# Mutating a minibinder against a CobB/CobQ-like protein

The target was a CobB/CobQ-like glutamine amidotransferase domain-containing protein.

Target sequence: MVAVAGGAAFTFSYAEHTELLTAAGARVVPFDPLRDERLPEGTGGLVIGGGFPEVYAPELSANEPLREAVAELAASGAPIAAECAGLLYLARSLDGEPMCGVLTAEARMSERLTLGYREAVAISDTALAAAGTRVRGHEFHRTTIVPGAGAEPAWGLVHPERRTEGFAQGNVHASYLHVHWASVPGAASRFADRCVSPAR

Starting binder sequence: GDVTFPFSGPPELRELFTLKGEDAEDLKRLAREQELDAVEAMRFVYLLASEQHPEHAEEIFAQLDRNAAAGVDYSDVLDIVYADN

Modelled complex:
């Protein structure tokens, strides 16, 4: 079963993710990090899309039981796909408010807009893509995160500039880059296949 | 100054599509740098509008989805983002 974050903090949930995961044989269950103190029962993978976590950072931070559940899920080796707002939620902090702490990175609001199309390649085999897979996506945010890439990056950006971006640690894939999974062959199946079964 | 973008949808949402001048200028620059077409530019307008009005973000994106399903023509947006001053 794959949990998908929604609610006011994660308003850019892509219906596409749900449709593609369902077609790949996953059961998809939405939850709201602002209200729900636990992941849905039987969660074996997690998808966290875009939204406005910076507006709701104090409320997300105050939901300590959920932050801990997400960190435990990451530590169990379950796949987690986090884009933009999801990246910030998995960070250690956002504007000083503790987040899930899955990533050793600090995020902050910035006054500068980061907006644009990007072309990227998977540098290694990740929860979403095999090494060498090319994708197109976009960034849209007014934040910074330090460091901006992990020891294993989520992506190598090739347009407009060559740089590494984001985090691919274990089965966690976290990035600023919004990617339509329909444009990445086999992404939903690959993610679903990595989902953990409930403990026997 | 602030820039009002064309909007297809309920009149009560129209005012949400006035972007701050700095963001509108950033979008115009981006459109030229990345050669955005009307759909690409309009998507970024919707993203910026939703950021300015997070309490309306679901409504804004629901309208984008309805407009896409209806085949709305966004070519007017090009007159704005590619305008020279």
């Amino acid at each position: 079963m794959v949990a998908v974050a929604g609610g006011a903090a994660f308003t850019f949930s892509y219906a596409e993710h749900t449709e593609l995961l369902t077609a790949a044989g996953a059961r998809v269950v939405p939850f709201d990090p602002l209200r729900d103190e636990r992941l849905p029962e039987g969660t074996g993978g997690l998808v966290i899309g875009g939204g406005f976590p910076e507006v709701y950072a104090p409320e997300l931070s105050a939901n300590e039981p959920l932050r801990e559940a997400v960190a435990e899920l990451a530590a169990s080796g379950a796949p987690i796909a986090a884009e933009c707002a999801g990246l910030l939620y998995l960070a250690r902090s956002l504007d000083g408010e503790p987040m899930c702490g899955v990533l050793t990175a600090e995020a902050r609001m910035s006054e500068r807009l980061t907006l644009g199309y990007r072309e990227a390649v998977a540098i290694s085999d990740t929860a979403l893509a095999a090494a060498g897979t090319r994708v197109r996506g976009h960034e849209f945010h007014r934040t910074t995160i330090v460091p901006g890439a992990g020891a294993e990056p989520a992506w190598g950006l090739v347009h407009p500039e060559r740089r590494t971006e984001g985090f691919a640690q274990g089965n966690v894939h976290a990035s600023y880059l919004h990617v339509h999974w329909a444009s990445v062959p086999g992404a939903a199946s690959r993610f679903a296949d990595r989902c953990v079964s409930p403990a026997r | 100054g602030d820039v009002t973008f064309p909007f297809s949808g309920p009149p009560e949402l129209r005012e949400l599509f006035t972007l701050k001048g700095e963001d509108a200028e950033d979008l115009k620059r981006l459109a030229r740098e990345q050669e955005l077409d009307a759909v690409e530019a309009m998507r970024f307008v919707y993203l910026l509008a939703s950021e300015q009005h997070p309490e309306h973000a679901e409504e804004i994106f629901a309208q984008l989805d309805r407009n896409a399903a209806a085949g709305v023509d966004y070519s007017d947006v090009l007159d704005i983002v590619y305008a020279d001053n």

All structures and outcomes here were predicted by computation, and none was measured.

## L36->E

Per the model, L36->E probably impaired recognition of the target. L36, in a binder loop, had rested against the target's Y117. The glutamate variant could not be placed reliably, so its contacts were unknown, but a carboxylate is plausibly a poor substitute for leucine beside an aromatic ring. The starting design remained the template, the best design so far and the basis for the next variant.

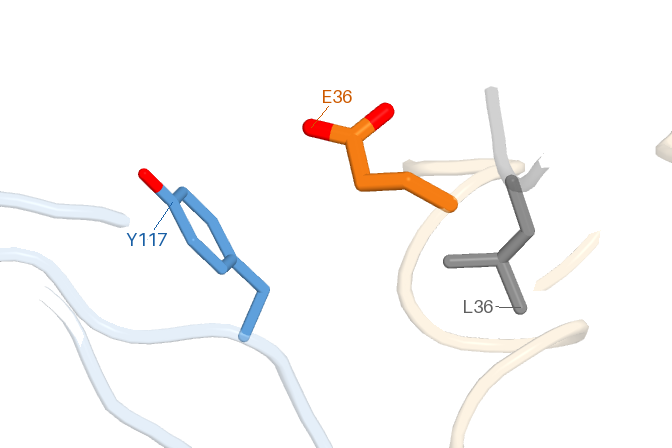
L36->E is shown beside target Y117, with the old side chain in gray, the new one in orange and the target in blue. In every panel, a dashed line is a polar contact in that particular model; a bond that most other predictions lack is treated as absent in the text.

## S8->Y + S50->A

Against the target, S8->Y + S50->A made for a better predicted binder. On binder helix 3, S50 had only grazed the target's F12 and F52, whereas alanine settled against F52. Shedding a hydroxyl may have suited these nonpolar rings. Binder loop position 8 made no lasting target contact as either serine or tyrosine, although an indirect contribution could not be excluded. Both mutations entered the template.

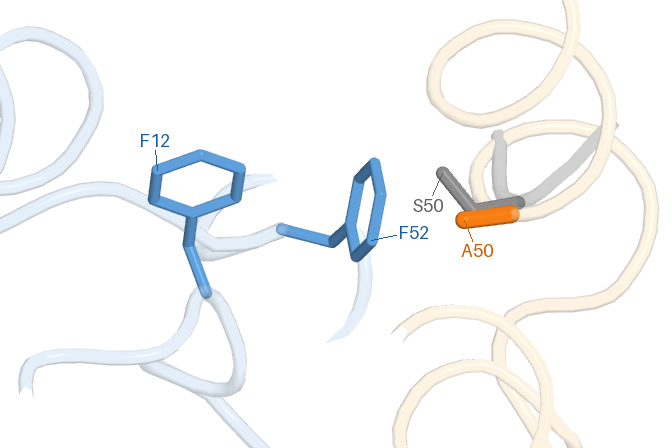
S50->A is shown with target F12 and F52.

## F61->Q

Predicted binding to the target, given F61->Q, stayed roughly level. F61, on binder helix 4, had leaned on the target's F12, and glutamine did the same, while the binder's A50 also gained contact with F12. Glutamine's methylene groups may have supplied enough surface to stand in for the ring. The template kept F61.

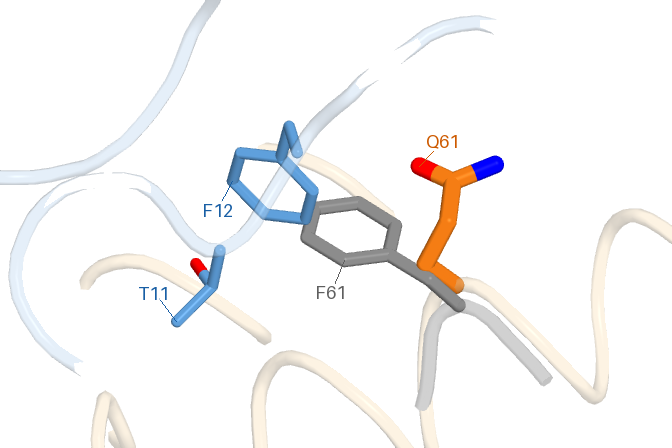
F61->Q is shown with target T11 and F12.

## E51->K

With E51->K in place, modelled binding was far weaker than for the template. E51, on binder helix 3, had formed a salt bridge with the target's R142 and lain against its F52 and F140. It also sat near the target's negatively charged E54, which might have made lysine look attractive.

No dependable binding arrangement emerged for the variant. The likely explanation is that replacing the attraction to R142 with repulsion outweighed any relief near E54. The template retained E51.

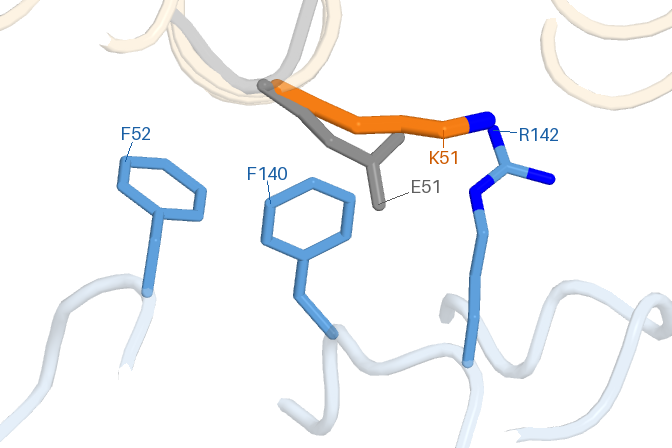
E51->K is overlaid on the earlier design's pose, with target F52, F140 and R142.

## L30->V

In the L30->V variant, the binder's computed hold on the target was stronger. L30, on binder helix 2, had touched L115 and G116 on a target strand. Valine reached only L115, and the binder's L48 lost contact with the target's L113. These losses did not explain the gain, though a more compact hydrophobic side chain may have fitted the strand more comfortably. V30 was carried forward.

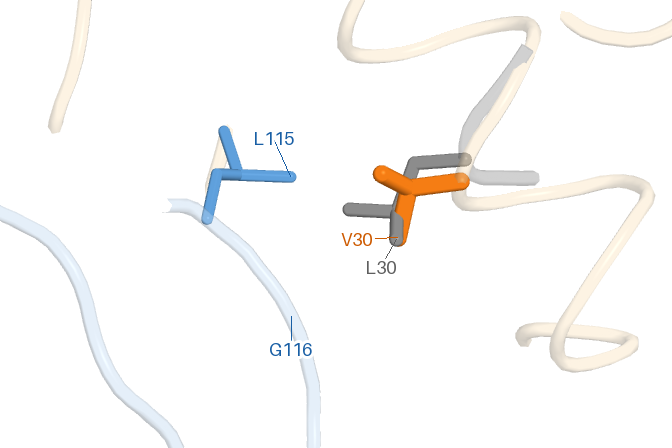
L30->V is shown with target L115 and G116.

## E40->R + L64->R

What E40->R + L64->R produced was tighter predicted binding. In the template, E40 on binder helix 3 had lain against the target's Y117 and formed a salt bridge with its R136. Arginine gave up that bridge, stayed against Y117 and made a backbone hydrogen bond to it. Position 64, on binder helix 4, had no persistent target contact before or after.

The salt bridge therefore appeared dispensable, but the gain could not be assigned to either arginine alone. Both joined the template.

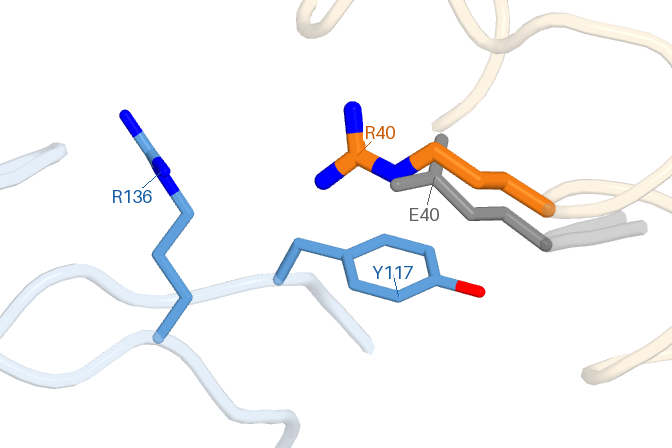
E40->R is shown with target Y117 and R136.

## L47->V + A50->V

According to the model, L47->V + A50->V probably impaired recognition of the target. Both positions lay on binder helix 3. L47 had spanned the target's F12 and F140, but the shorter valine reached only F140. A50, which by now only brushed the target's F52, became a valine touching both F12 and F52.

The added contact at 50 did not rescue the pair. Lost reach at 47, crowding at 50 or valine's modest helix propensity could each have contributed. Neither mutation was kept.

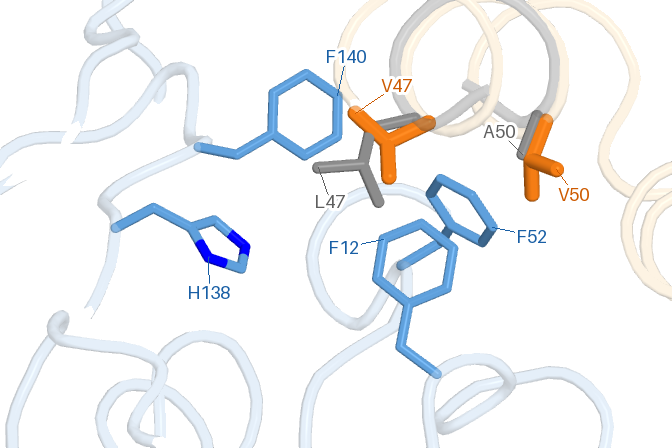
L47->V + A50->V is shown with target F12, F52, H138 and F140.

## Q34->E + L47->A

Q34->E + L47->A made for a worse binder in the predictions. Q34, on binder helix 2, had rested on the target's Y117 and hydrogen-bonded to its backbone. Glutamate kept a hydrogen bond there, lay against target G116 instead and formed a salt bridge with target R118. A47 still touched the target's F12 and F140, while the binder's R43 and F44 gained contact with target H138 and F140, respectively.

The contacts alone did not account for the decline. Alanine may have buried less nonpolar surface than leucine, in keeping with the earlier decline when valine occupied 47, but neither substitution was tested alone. The template was unchanged.

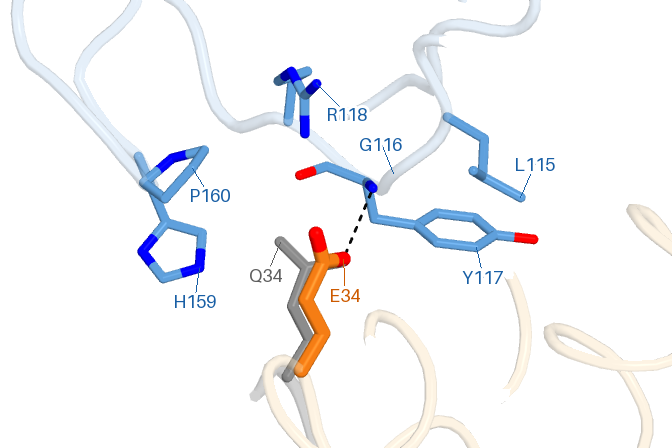
Q34->E is shown with target L115, G116, Y117, R118, H159 and P160.

## V30->A

Given V30->A, computed binding to the target dropped. The binder's valine had sat against target L115, which alanine scarcely reached. Together with L30->V, this suggested a size optimum on helix 2, with leucine perhaps too bulky and alanine too small. New contacts from binder D23 to target L113 and from binder F44 to target F140 did not compensate, and V30 stayed.

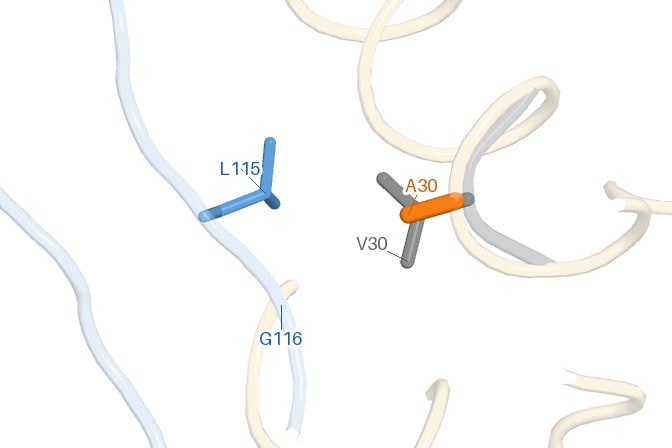
V30->A is shown with target L115 and G116.

## F44->W + E51->N

With F44->W + E51->N in place, binding was predicted to be far weaker than for the template. F44, on binder helix 3, had covered the target's L115, G116, Y117 and H138. Tryptophan preserved those contacts and added target F140. At binder position 51, asparagine lost target F52 and replaced the salt bridge to R142 with a hydrogen bond.

The binder's L27 also came away from target L115, and its L47 from target F12. The larger ring may have wedged the surfaces apart while the neutral amide weakened the attraction to R142, but their shares could not be separated. Both were discarded.

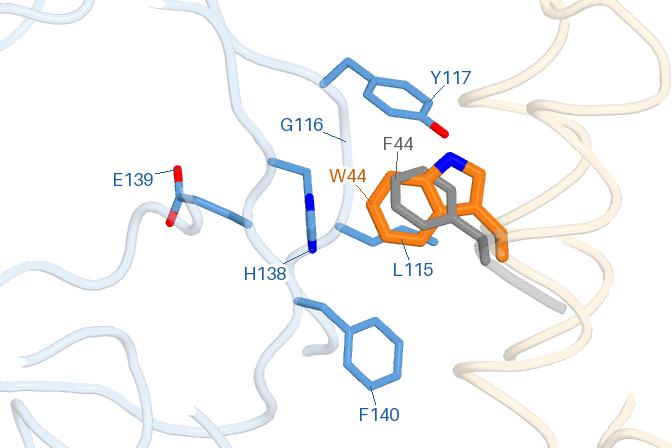
F44->W is shown with target L115, G116, Y117, H138, E139 and F140.

## L27->A + F61->T

In the L27->A + F61->T variant, the binder's modelled hold was far weaker. L27 on binder helix 2 had rested against target L115, and F61 on helix 4 against target F12. Each shorter replacement only skimmed its partner. Thinning separate hydrophobic patches at once probably caused the loss, although either mutation might have dominated. The template kept L27 and F61.

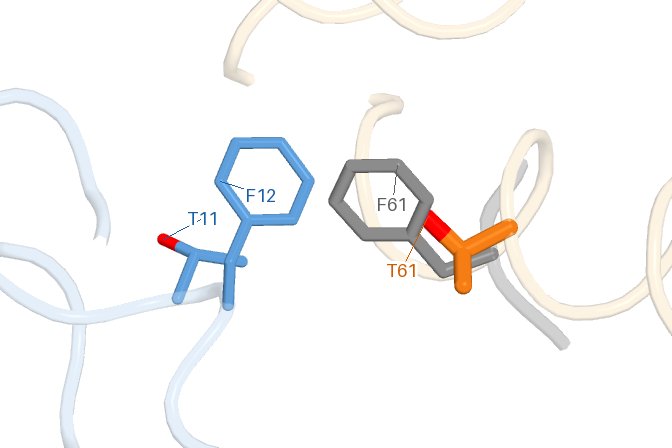
F61->T is shown with target T11 and F12.

## R43->K

What R43->K produced was essentially unaltered predicted binding. On binder helix 3, arginine and lysine alike made only glancing contact with the target's Y117 and H138. Exchanging one long, positive side chain for another at such a peripheral site presumably disturbed little. R43 remained in the template.

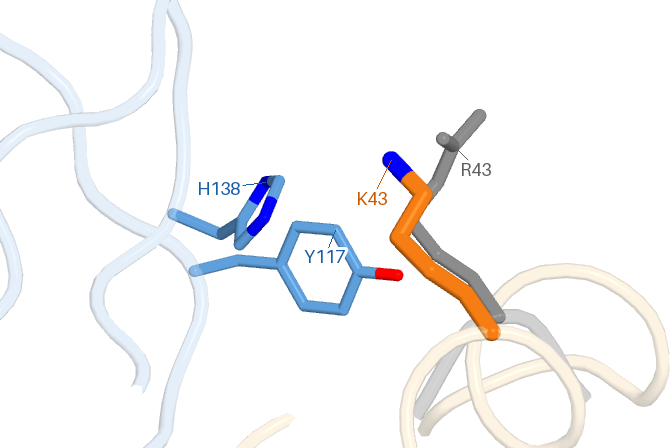
R43->K is shown with target Y117 and H138.

## R40->E + F44->L

Per the model, R40->E + F44->L probably impaired target recognition. Glutamate at binder position 40 recovered the salt bridge to target R136 and kept both the contact and the backbone hydrogen bond with Y117, so that bond did not require arginine. Leucine at 44 still met the target's L115 and Y117 but lost G116 and H138, and the binder's L27 slipped off L115.

Losing the broad, flat ring was a plausible cause, though the reversion at 40 may also have mattered. Neither mutation was adopted.

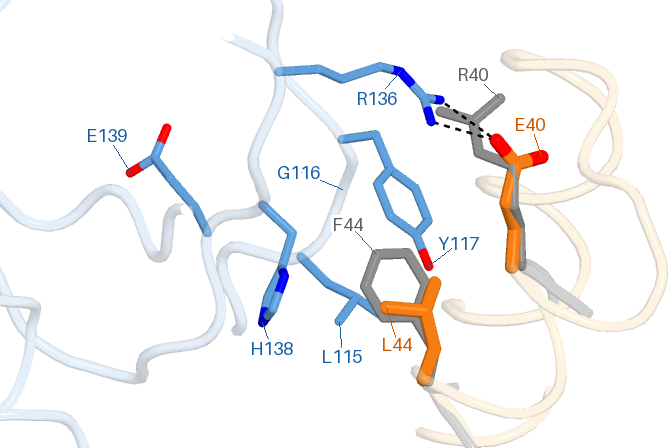
R40->E + F44->L is shown with target L115, G116, Y117, R136, H138 and E139.

## F61->L

Against the target, F61->L made for a practically unchanged binder in the model. Leucine on binder helix 4 maintained the contact with target F12, as glutamine had in an earlier template. Since threonine had hardly reached it, length seemed more important here than aromaticity. With no clear gain, F61 was retained.

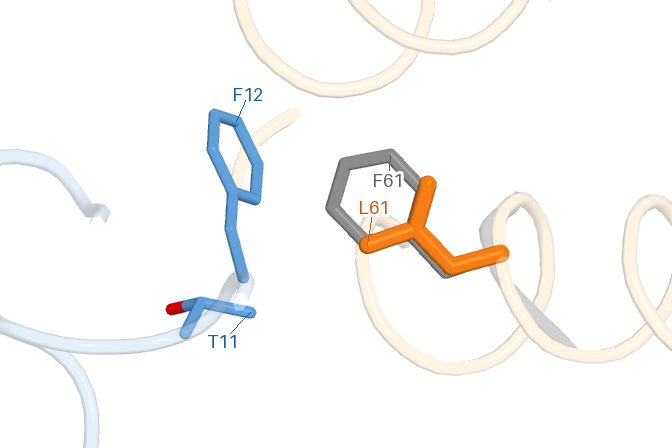
F61->L is shown with target T11 and F12.

## F44->D

Expected binding, given F44->D, dropped steeply. The binder's F44 had lain across the target's L115, G116, Y117 and H138, and the aspartate variant yielded no trustworthy complex. A short, charged side chain would cover little of this surface and be costly to remove from water. Because it came alone, this mutation gave the clearest evidence for the importance of F44, which the template kept.

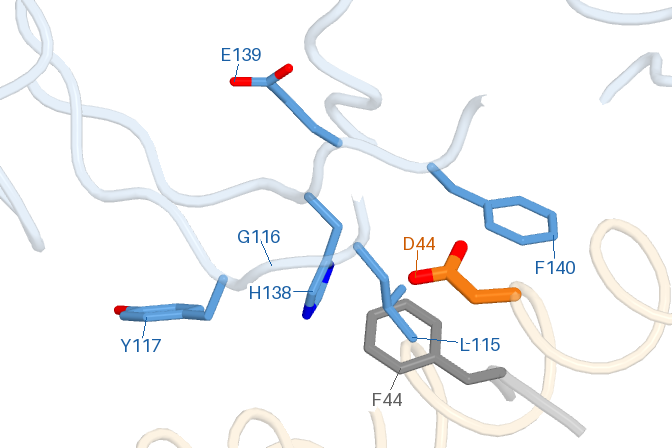
F44->D is shown with target L115, G116, Y117, H138, E139 and F140.

## S8->Y + L30->V + E40->R + S50->A + L64->R

The best design overall carried these five mutations. It ranked far above the starting design in predicted binding, and its interface was modelled with confidence.

Final binder sequence: GDVTFPFYGPPELRELFTLKGEDAEDLKRVAREQELDAVRAMRFVYLLAAEQHPEHAEEIFAQRDRNAAAGVDYSDVLDIVYADN

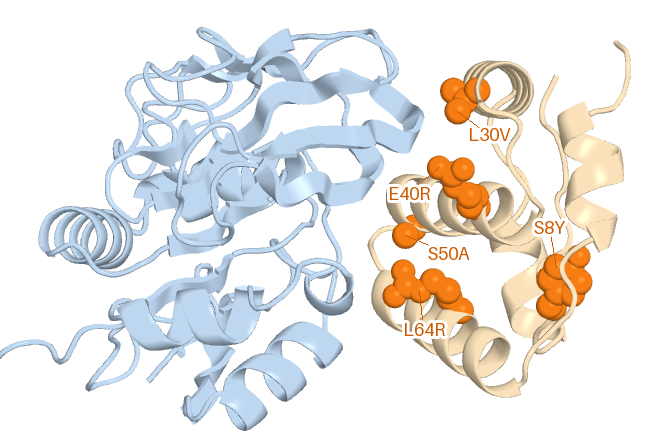
The whole final complex is shown with the target in pale blue, the binder in pale orange and the side chains that differ from the start as orange spheres.

## What the predictions favored

Along the target's L115 to Y117 strand, the predictions favored closely fitted hydrophobic side chains: phenylalanine at binder position 44, valine at 30, and leucines at 27 and 36. The binder's Q34 and R40 added hydrogen bonds with Y117, although arginine's benefit was seen only together with R64.

At the target's aromatic F12, F52 and F140, the favored binder had leucine at 47, a small alanine at 50 (introduced together with Y8) and a side chain at 61 long enough to reach F12, whether phenylalanine, leucine or glutamine. The binder's acidic E51 and D23 paired with the target's R142, though D23 was never varied.

The clearest things to avoid in the binder were lysine at 51 and aspartate at 44, followed by glutamate at 36 and alanine at 30. Paired mutations also cautioned, less directly, against resizing F44, shortening L47, or trimming L27 and F61 together.